# Nanobody design against a Salegentibacter YciI-like protein

Target, YciI-like protein: MNYFILKYSLIPTYMEERGKYRDEHLKLAKDYAERGLLVIGGALADPADEAILVFKTESEKEVAEFARKDPYVQNGLIAKTEIRKWNVVIGNCFEG

Starting nanobody, numbered sequentially along the chain: EVQLVESGGGLVQAGGSLRLSCVASGITIGNHLMAWYRQPPGNERDWVATILRDEVDYADSVKGRFTVSRDNAKNTLYLQMNSLEPEDTATYYCWDFRNNIWGQGTLVTVSS

Modelled complex:
């Protein structure tokens, strides 16, 4: 198992437009969380111009599949999508 | 100007092969997430394959027949299509998730 970061750059009108897709987006996110794949996720604040989702998965395939299926991505709310492996060293939220 | 341009489509008999190209300009395709989609006549776009770095994932309907590769020196994404079937008839599109850009598509017609 490895840690990966999915980073979204949000379009300027994200907060106004997300309502149509939010239920489907959260359903996808909750499914991945219940399967132990999505560890934590959310949008940055002040401004809400990026979202960070942390995955614990075998490979980037599960993260790429999440992004492909994400209604936010499919409907143009995401200006840029990046997926990077994250070498986790320190924290009190995992069993080292 | 940022563009993705697909080419290599055409008419081919069932059992045949084609190689599609998606050439990027104004951006570098790099190692980031890209995909091939197709739109059969009168239908919605269907996912075909996704590539992230060296890893490729395929829709079940094309697995074993289609191969995706990437040539960064030519800034080009490829779709090698073998053992083509009439059901593969569609306009094929590439999508750059990194920059949220679609190509204009290239038509593939597979005759019986």
């Amino acid at each position: 198992m490895n840690y990966f970061i999915l980073k979204y750059s949000l379009i300027p009108t994200y907060m106004e437009e997300r309502g149509k897709y939010r239920d489907e987006h959260l359903k996808l996110a909750k499914d991945y969380a219940e399967r132990g794949l999505l560890v934590i996720g959310g949008a940055l604040a002040d401004p809400a111009d990026e979202a960070i989702l942390v995955f614990k998965t075998e490979s980037e395939k599960e993260v790429a599949e999440f992004a492909r299926k994400d209604p936010y991505v499919q409907n143009g709310l995401i200006a840029k999508t990046e997926i990077r492996k994250w070498n986790v060293v320190i924290g009190n939220c995992f069993e080292g | 100007e940022v563009q993705l341009v697909e080419s290599g489509g055409g008419l081919v008999q069932a059992g045949g092969s084609l190689r599609l190209s998606c050439v990027a300009s104004g951006i570098t395709i790099g190692n980031h997430l890209m995909a091939w989609y197709r739109q059969p006549p009168g239908n919605e776009r269907d996912w075909v394959a996704t590539i992230l770095r060296d890893e490729v994932d395929y829709a079940d309907s094309v697995k074993g027949r289609f191969t995706v590769s990437r040539d960064n020196a030519k800034n080009t994404l490829y779709l090698q299509m073998n053992s083509l079937e009439p059901e593969d008839t569609a306009t094929y599109y590439c999508w750059d998730f990194r920059n949220n850009i679609w190509g204009q598509g290239t038509l593939v017609t597979v005759s019986s």

All structures and outcomes here were computed, and none was measured experimentally.

## CDR2 and the central nonpolar contacts

The first mutant changed binder threonine 50 to glutamine and leucine 52 to phenylalanine, both in CDR2. Thr50 had grazed target Ala64 and Arg68, while Leu52 lay against Glu60 and Ile83. The predicted effect was strongly negative. No reliable complex emerged, perhaps because the larger side chains lacked room.

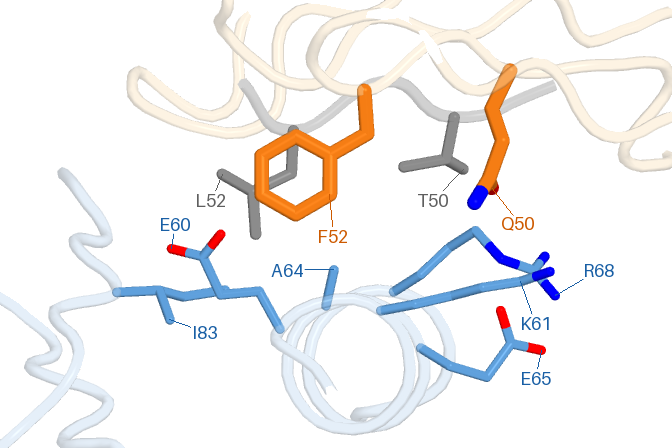
Binder threonine 50 to glutamine and leucine 52 to phenylalanine near target Glu60, Ala64, Arg68 and Ile83, with old side chains gray, new ones orange and target residues blue. The close-ups each come from a single predicted structure, whose polar contacts are dashed; the text follows the consensus of the predictions, so the two can differ.

With the starting design still the reference, leucine 33 to tryptophan in CDR1 was paired with tryptophan 95 to leucine in CDR3. Leu33 had brushed target Ala64, Ala67 and Ile83, and Trp95 had rested on Val73. Predicted affinity was much lower. The binding position became uncertain, possibly through crowding at 33 or lost nonpolar surface at 95.

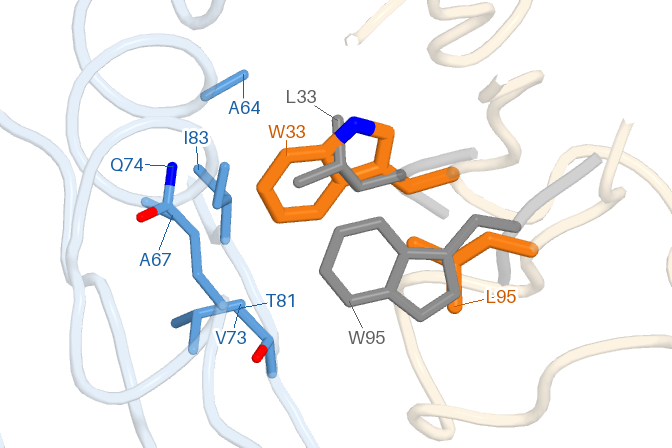
Leucine 33 to tryptophan and tryptophan 95 to leucine near target Ala64, Val73 and Ile83.

Next came leucine 52 to isoleucine, at the contact with target Glu60 and Ile83, and valine 56 to leucine, at the edge of Lys61. The pair was predicted to be advantageous and became the reference. Both positions kept their partners, while binder Glu55 gained a hydrogen bond to target Ser59, suggesting a subtly better seating of CDR2.

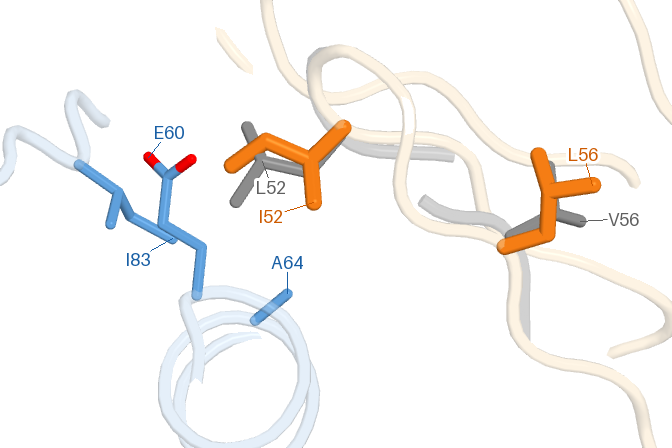
Leucine 52 to isoleucine and valine 56 to leucine, with target Glu60, Ala64 and Ile83.

Another mutant combined leucine 33 to tyrosine with arginine 53 to lysine. Leu33 had contacted target Ala64, and Arg53 had formed a salt bridge with Glu60 and a hydrogen bond to the Ile83 backbone. This was expected to hurt badly. Tyr33 only skimmed Ile83, and binder Ile52 lost contact with it. Lys53 kept the salt bridge but not the backbone bond, suggesting that charge alone could not replace arginine's branched hydrogen-bonding group.

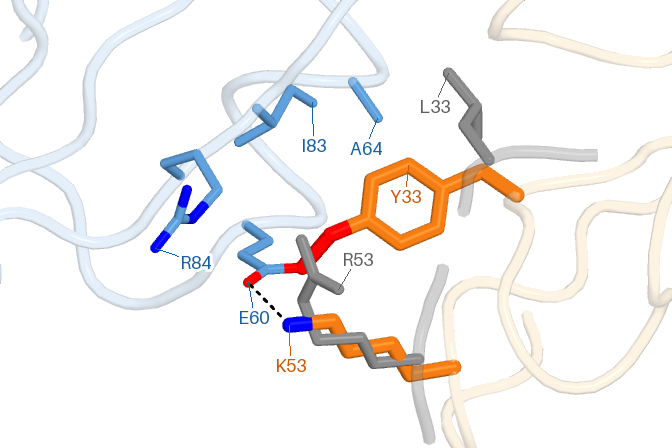
Leucine 33 to tyrosine and arginine 53 to lysine near target Glu60, Ala64 and Ile83.

## CDR3 along the target's helix and strand

Arginine 98 to serine and asparagine 100 to valine altered two binder residues bonded to the target backbone, at Thr81 and Ile78 respectively. Predicted affinity fell. Ser98 retained its main-chain bond, whereas Val100 lay against Ala79 without bonding to Ile78, a plausible cost of losing the amide.

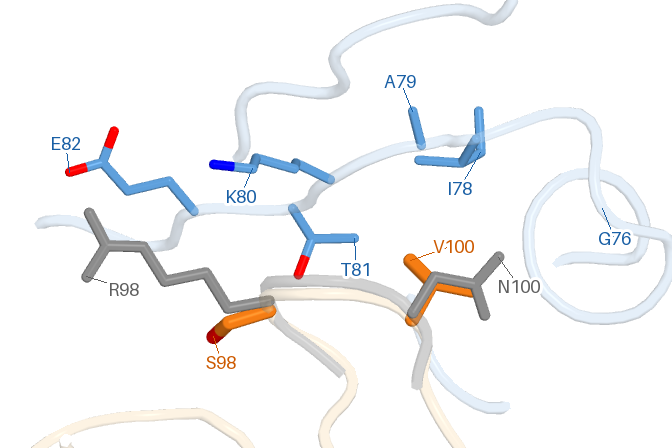
Arginine 98 to serine and asparagine 100 to valine near target Ile78, Ala79 and Thr81.

Leucine 33 to tyrosine was tried again, with phenylalanine 97 to isoleucine. The old residues had contacted target Ala64 and the Arg68/Val73 patch, respectively. The predicted effect was negative. Tyr33 hydrogen-bonded to the Ala64 backbone and Ile97 met Ala67, Val73 and Thr81, so the contacts offered no clear explanation.

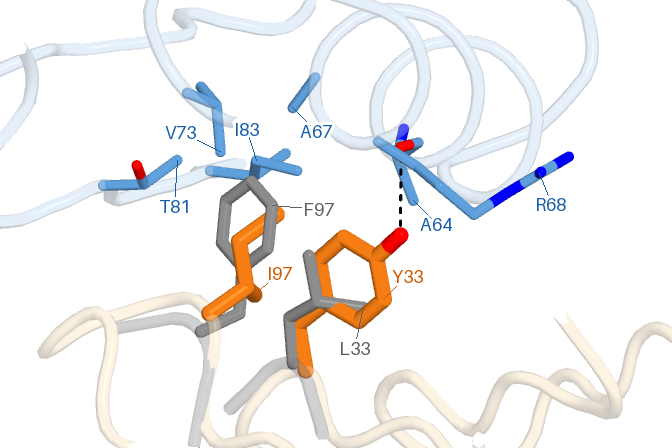
Leucine 33 to tyrosine and phenylalanine 97 to isoleucine near target Ala64, Ala67, Val73 and Thr81.

Phenylalanine 97 to histidine changed the same ring on target Arg68 and Val73, alongside asparagine 99 to aspartate, where the amide had scarcely reached Ala79 and Lys80. These mutations were expected to help, and both entered the reference. His97 settled against Ala67, Val73 and Thr81, and Asp99 formed a salt bridge with Lys80. Either the smaller ring or the charge pairing could have contributed.

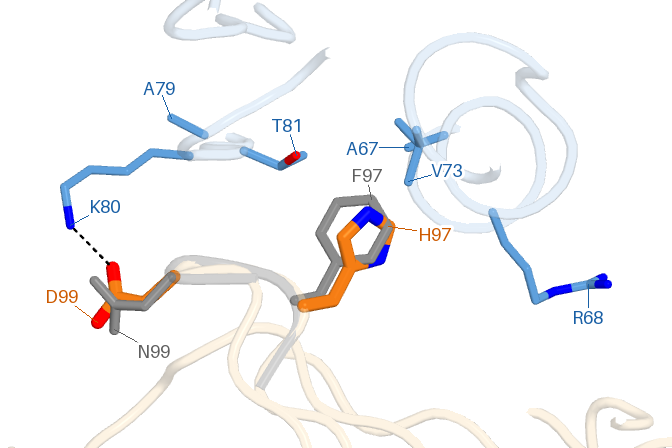
Phenylalanine 97 to histidine and asparagine 99 to aspartate near target Ala67, Val73, Lys80 and Thr81.

## CDR2 around target Glu60, and its CDR3 counterparts

Glutamate 55 to glutamine was combined with histidine 97 to valine. Glu55 had hydrogen-bonded to target Ser59 and the backbone of Glu60 and Lys61, while His97 had contacted Ala67, Val73 and Thr81. The pair was predicted to be tolerated, and the reference stayed. Gln55 leaned on Lys61, Val97 made only faint contact, and the Asp99 salt bridge disappeared. Removing a negative charge beside Glu60 may have offset these losses.

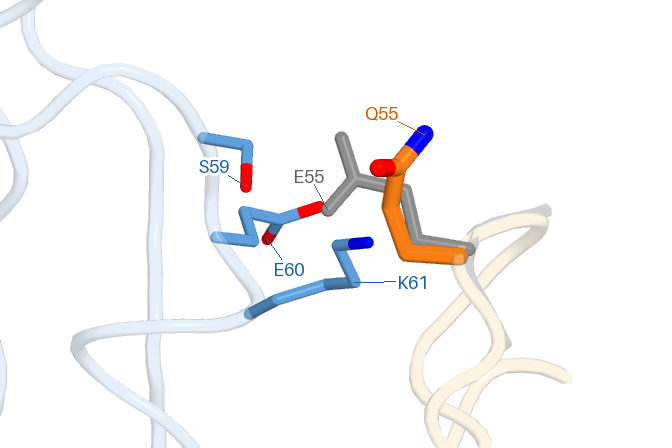
Glutamate 55 to glutamine beside target Ser59, Glu60 and Lys61.

Arginine 53 to tyrosine and asparagine 100 to serine replaced the binder's links to target Glu60 and Ile83, and to Ile78. Predicted affinity dropped sharply. No dependable binding position was found, plausibly because tyrosine cannot form the salt bridge.

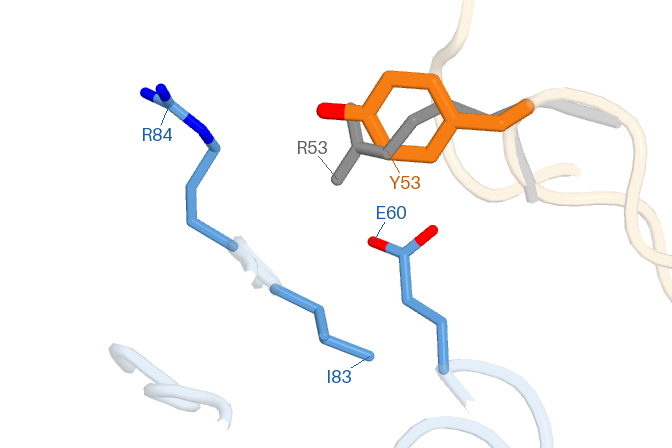
Arginine 53 to tyrosine, overlaid on the reference pose, with target Glu60, Ile83 and Arg84.

A further mutant joined arginine 53 to tyrosine with tryptophan 95 to leucine, affecting contacts with target Glu60, Ile83 and Val73. It was predicted to be very damaging. The complex was again uncertain, and neither mutation's share could be separated.

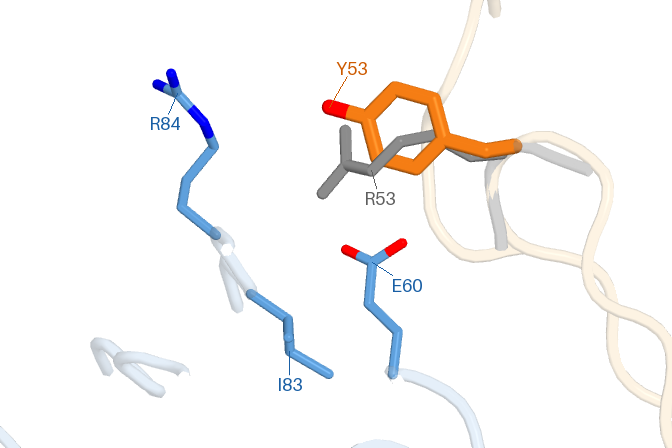
Arginine 53 to tyrosine in this mutant, superimposed on the reference pose near target Glu60 and Ile83.

Glutamate 55 to glycine removed the side chain beside target Ser59, Glu60 and Lys61. It came with arginine 98 to threonine, where Arg98 had paired with Glu82 and bonded to Thr81 while sitting near the like-charged Lys80. The predicted effect was negative. Thr98 kept the main-chain bond and rested on Lys80, but Gly55 made no lasting contact. Binder Ile52 and Arg53 also lost some packing, so glycine may have loosened CDR2.

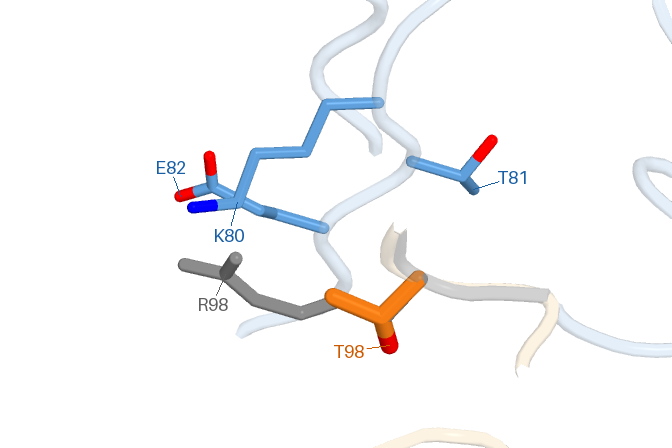
Arginine 98 to threonine beside target Lys80, Thr81 and Glu82.

Isoleucine 52 to leucine and arginine 53 to asparagine changed neighbours that both contacted target Glu60 and Ile83. Predicted affinity was far lower. Leu52 kept its contacts, but Asn53 offered only packing and a hydrogen bond at Glu60, and binder Glu55 lost its bonds to the target backbone. A short, neutral residue probably could not span Glu60 and Ile83.

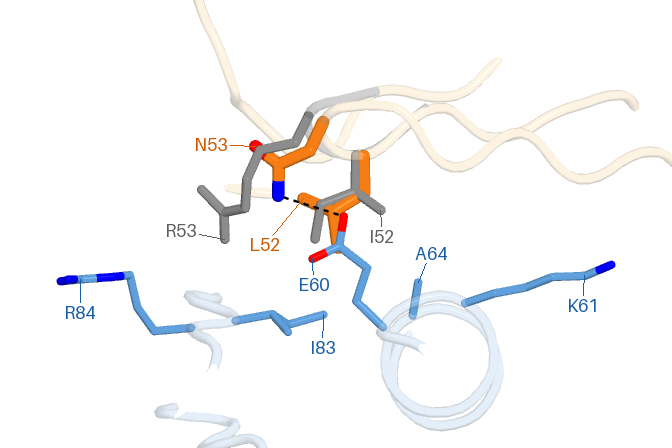
Isoleucine 52 to leucine and arginine 53 to asparagine near target Glu60, Lys61 and Ile83.

Arginine 53 to serine, at that same bridge, accompanied aspartate 57 to phenylalanine, where Asp57 had lain against target Lys61. The combination was expected to hurt severely. It gave no trustworthy complex, consistent with a need for Arg53, although Phe57 may also have interfered.

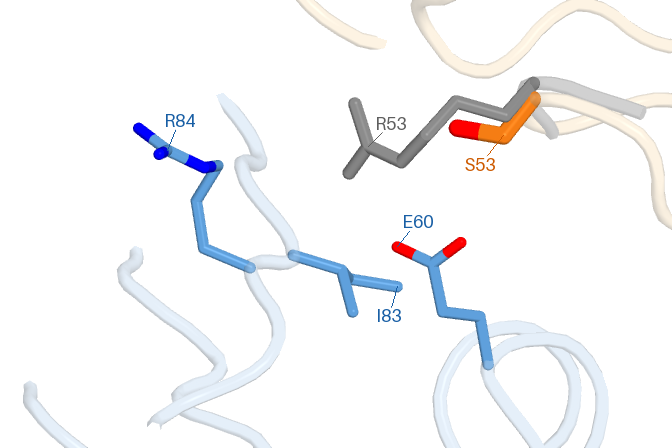
Arginine 53 to serine, placed on the reference pose, with target Glu60, Ile83 and Arg84.

Glutamate 55 to aspartate shortened the residue bonded to target Ser59, Glu60 and Lys61, while arginine 98 to serine shortened the one paired with Glu82. Predicted affinity was essentially unchanged, leaving the reference in place. Asp55 still bonded to the Glu60 backbone, and Ser98 kept the main-chain bond to Thr81 and added another hydrogen bond there. The Glu82 salt bridge thus appeared dispensable.

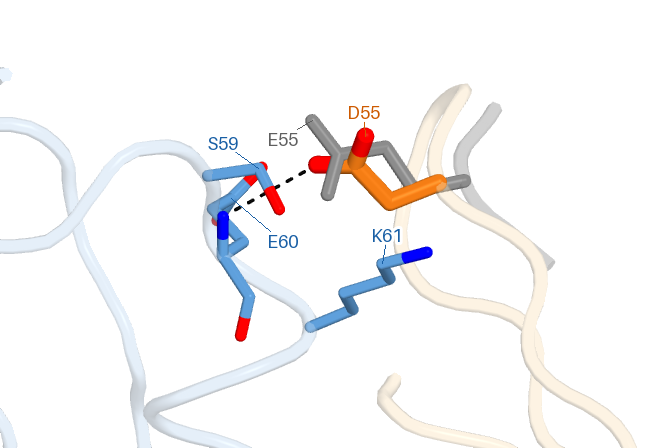
Glutamate 55 to aspartate beside target Ser59, Glu60 and Lys61.

## CDR3 and CDR1 around target Thr81

Histidine 97 to phenylalanine and arginine 98 to tryptophan were made together. His97 had contacted target Ala67, Val73 and Thr81, and Arg98 had engaged Thr81 and Glu82. A large negative effect was predicted. Phe97 shifted to Arg68 and Val73, away from Thr81, while Trp98 lay over Thr81 and Glu82. The two larger rings may have fitted the strand poorly.

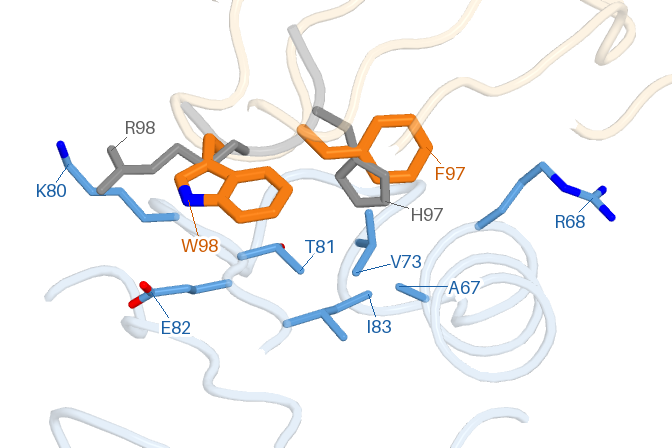
Histidine 97 to phenylalanine and arginine 98 to tryptophan near target Arg68, Val73, Thr81 and Glu82.

Histidine 97 to phenylalanine, at that same site, was then paired with leucine 33 to threonine, where Leu33 had lightly touched target Ala64, Thr81 and Ile83. This was predicted to be highly damaging. Thr33 stayed marginal, and Phe97 met Ala64, Ala67 and Arg68. It again missed Thr81, hinting that histidine suited this site better.

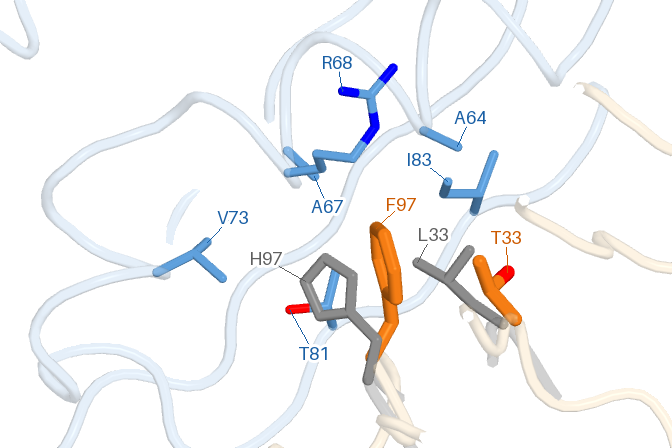
Leucine 33 to threonine and histidine 97 to phenylalanine near target Ala64, Ala67, Arg68 and Thr81.

Arginine 98 to lysine and aspartate 99 to leucine replaced the binder's salt-bridge partners for target Glu82 and Lys80. Predicted affinity was much lower. Lys98 kept only the main-chain bond to Thr81, and Leu99 merely rested on Lys80. Since the Glu82 pairing had seemed dispensable, losing the acid while keeping a positive charge near Lys80 was a likely cause.

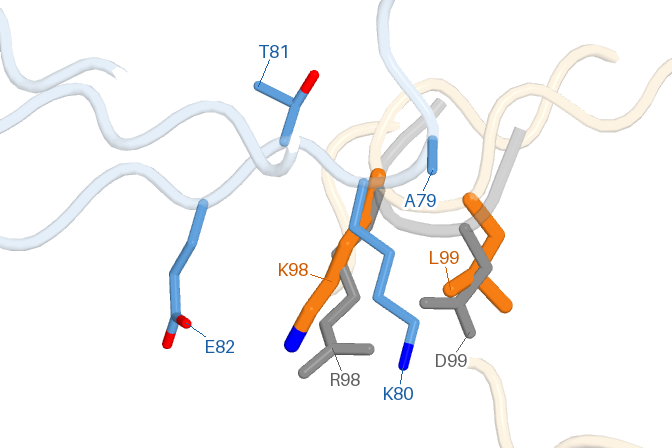
Arginine 98 to lysine and aspartate 99 to leucine near target Lys80, Thr81 and Glu82.

Leucine 33 to isoleucine was combined with arginine 98 to threonine. Leu33 had only grazed target Ala64, Thr81 and Ile83, and Arg98 had engaged Thr81 and Glu82 close to Lys80. The predicted effect was positive, and both mutations were kept. Ile33 packed against Ile83, while Thr98 contacted Lys80 and retained the Thr81 bond. Binder His97 traded Val73 for Arg68, and Asn100 lost its bond to Ile78. Closer nonpolar packing and less charge repulsion may both have contributed.

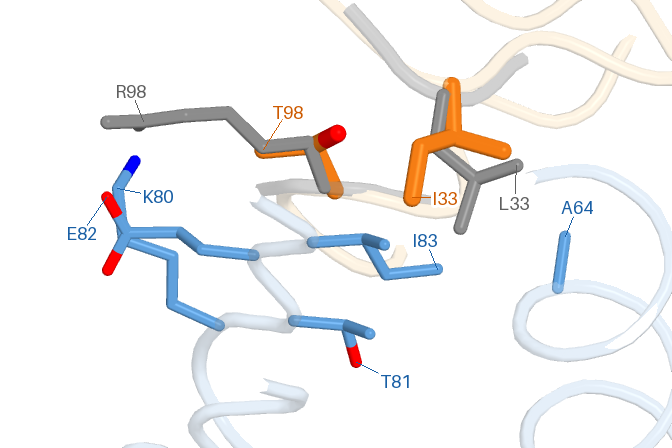
Leucine 33 to isoleucine and arginine 98 to threonine near target Lys80, Thr81 and Ile83.

## What the target favors

That last mutant was the best overall, with a confidently modelled interface and much higher predicted affinity than the start. It carried Ile33, Ile52, Leu56, His97, Thr98 and Asp99.

Final sequence: EVQLVESGGGLVQAGGSLRLSCVASGITIGNHIMAWYRQPPGNERDWVATIIRDELDYADSVKGRFTVSRDNAKNTLYLQMNSLEPEDTATYYCWDHTDNIWGQGTLVTVSS

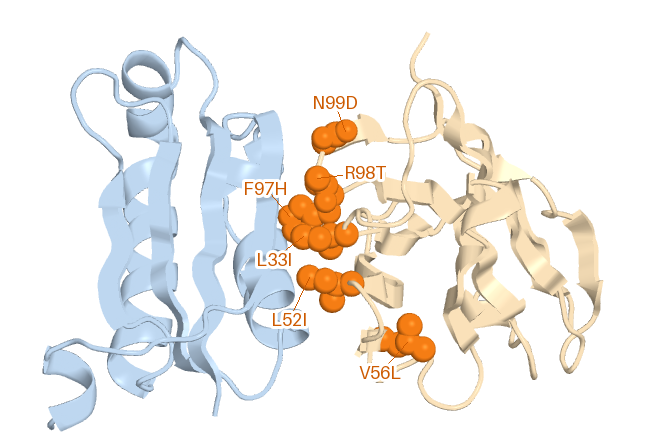
The final complex, with the target pale blue, the binder pale orange and side chains that differ from the start as orange spheres.

Mutations always came in pairs, so individual preferences remain inferences. The predictions favored binder Arg53 bridging target Glu60 and the Ile83 backbone, with isoleucines at 33 and 52 against Ile83 and a polar side chain at 55 near Glu60. In CDR3, they favored Trp95 on target Val73, a compact histidine at 97, a small hydroxyl-bearing residue at 98 with its main chain bonded to Thr81, and an acid at 99 facing Lys80. Framework Tyr37 and Trp47 contacted target Arg68 but were never varied.

The predictions argued against replacing Arg53, even with lysine, or shrinking Trp95. They also disfavored mutants with large aromatic rings at 33, 52 or 98, glycine at 55, leucine at 99, or a return to phenylalanine at 97.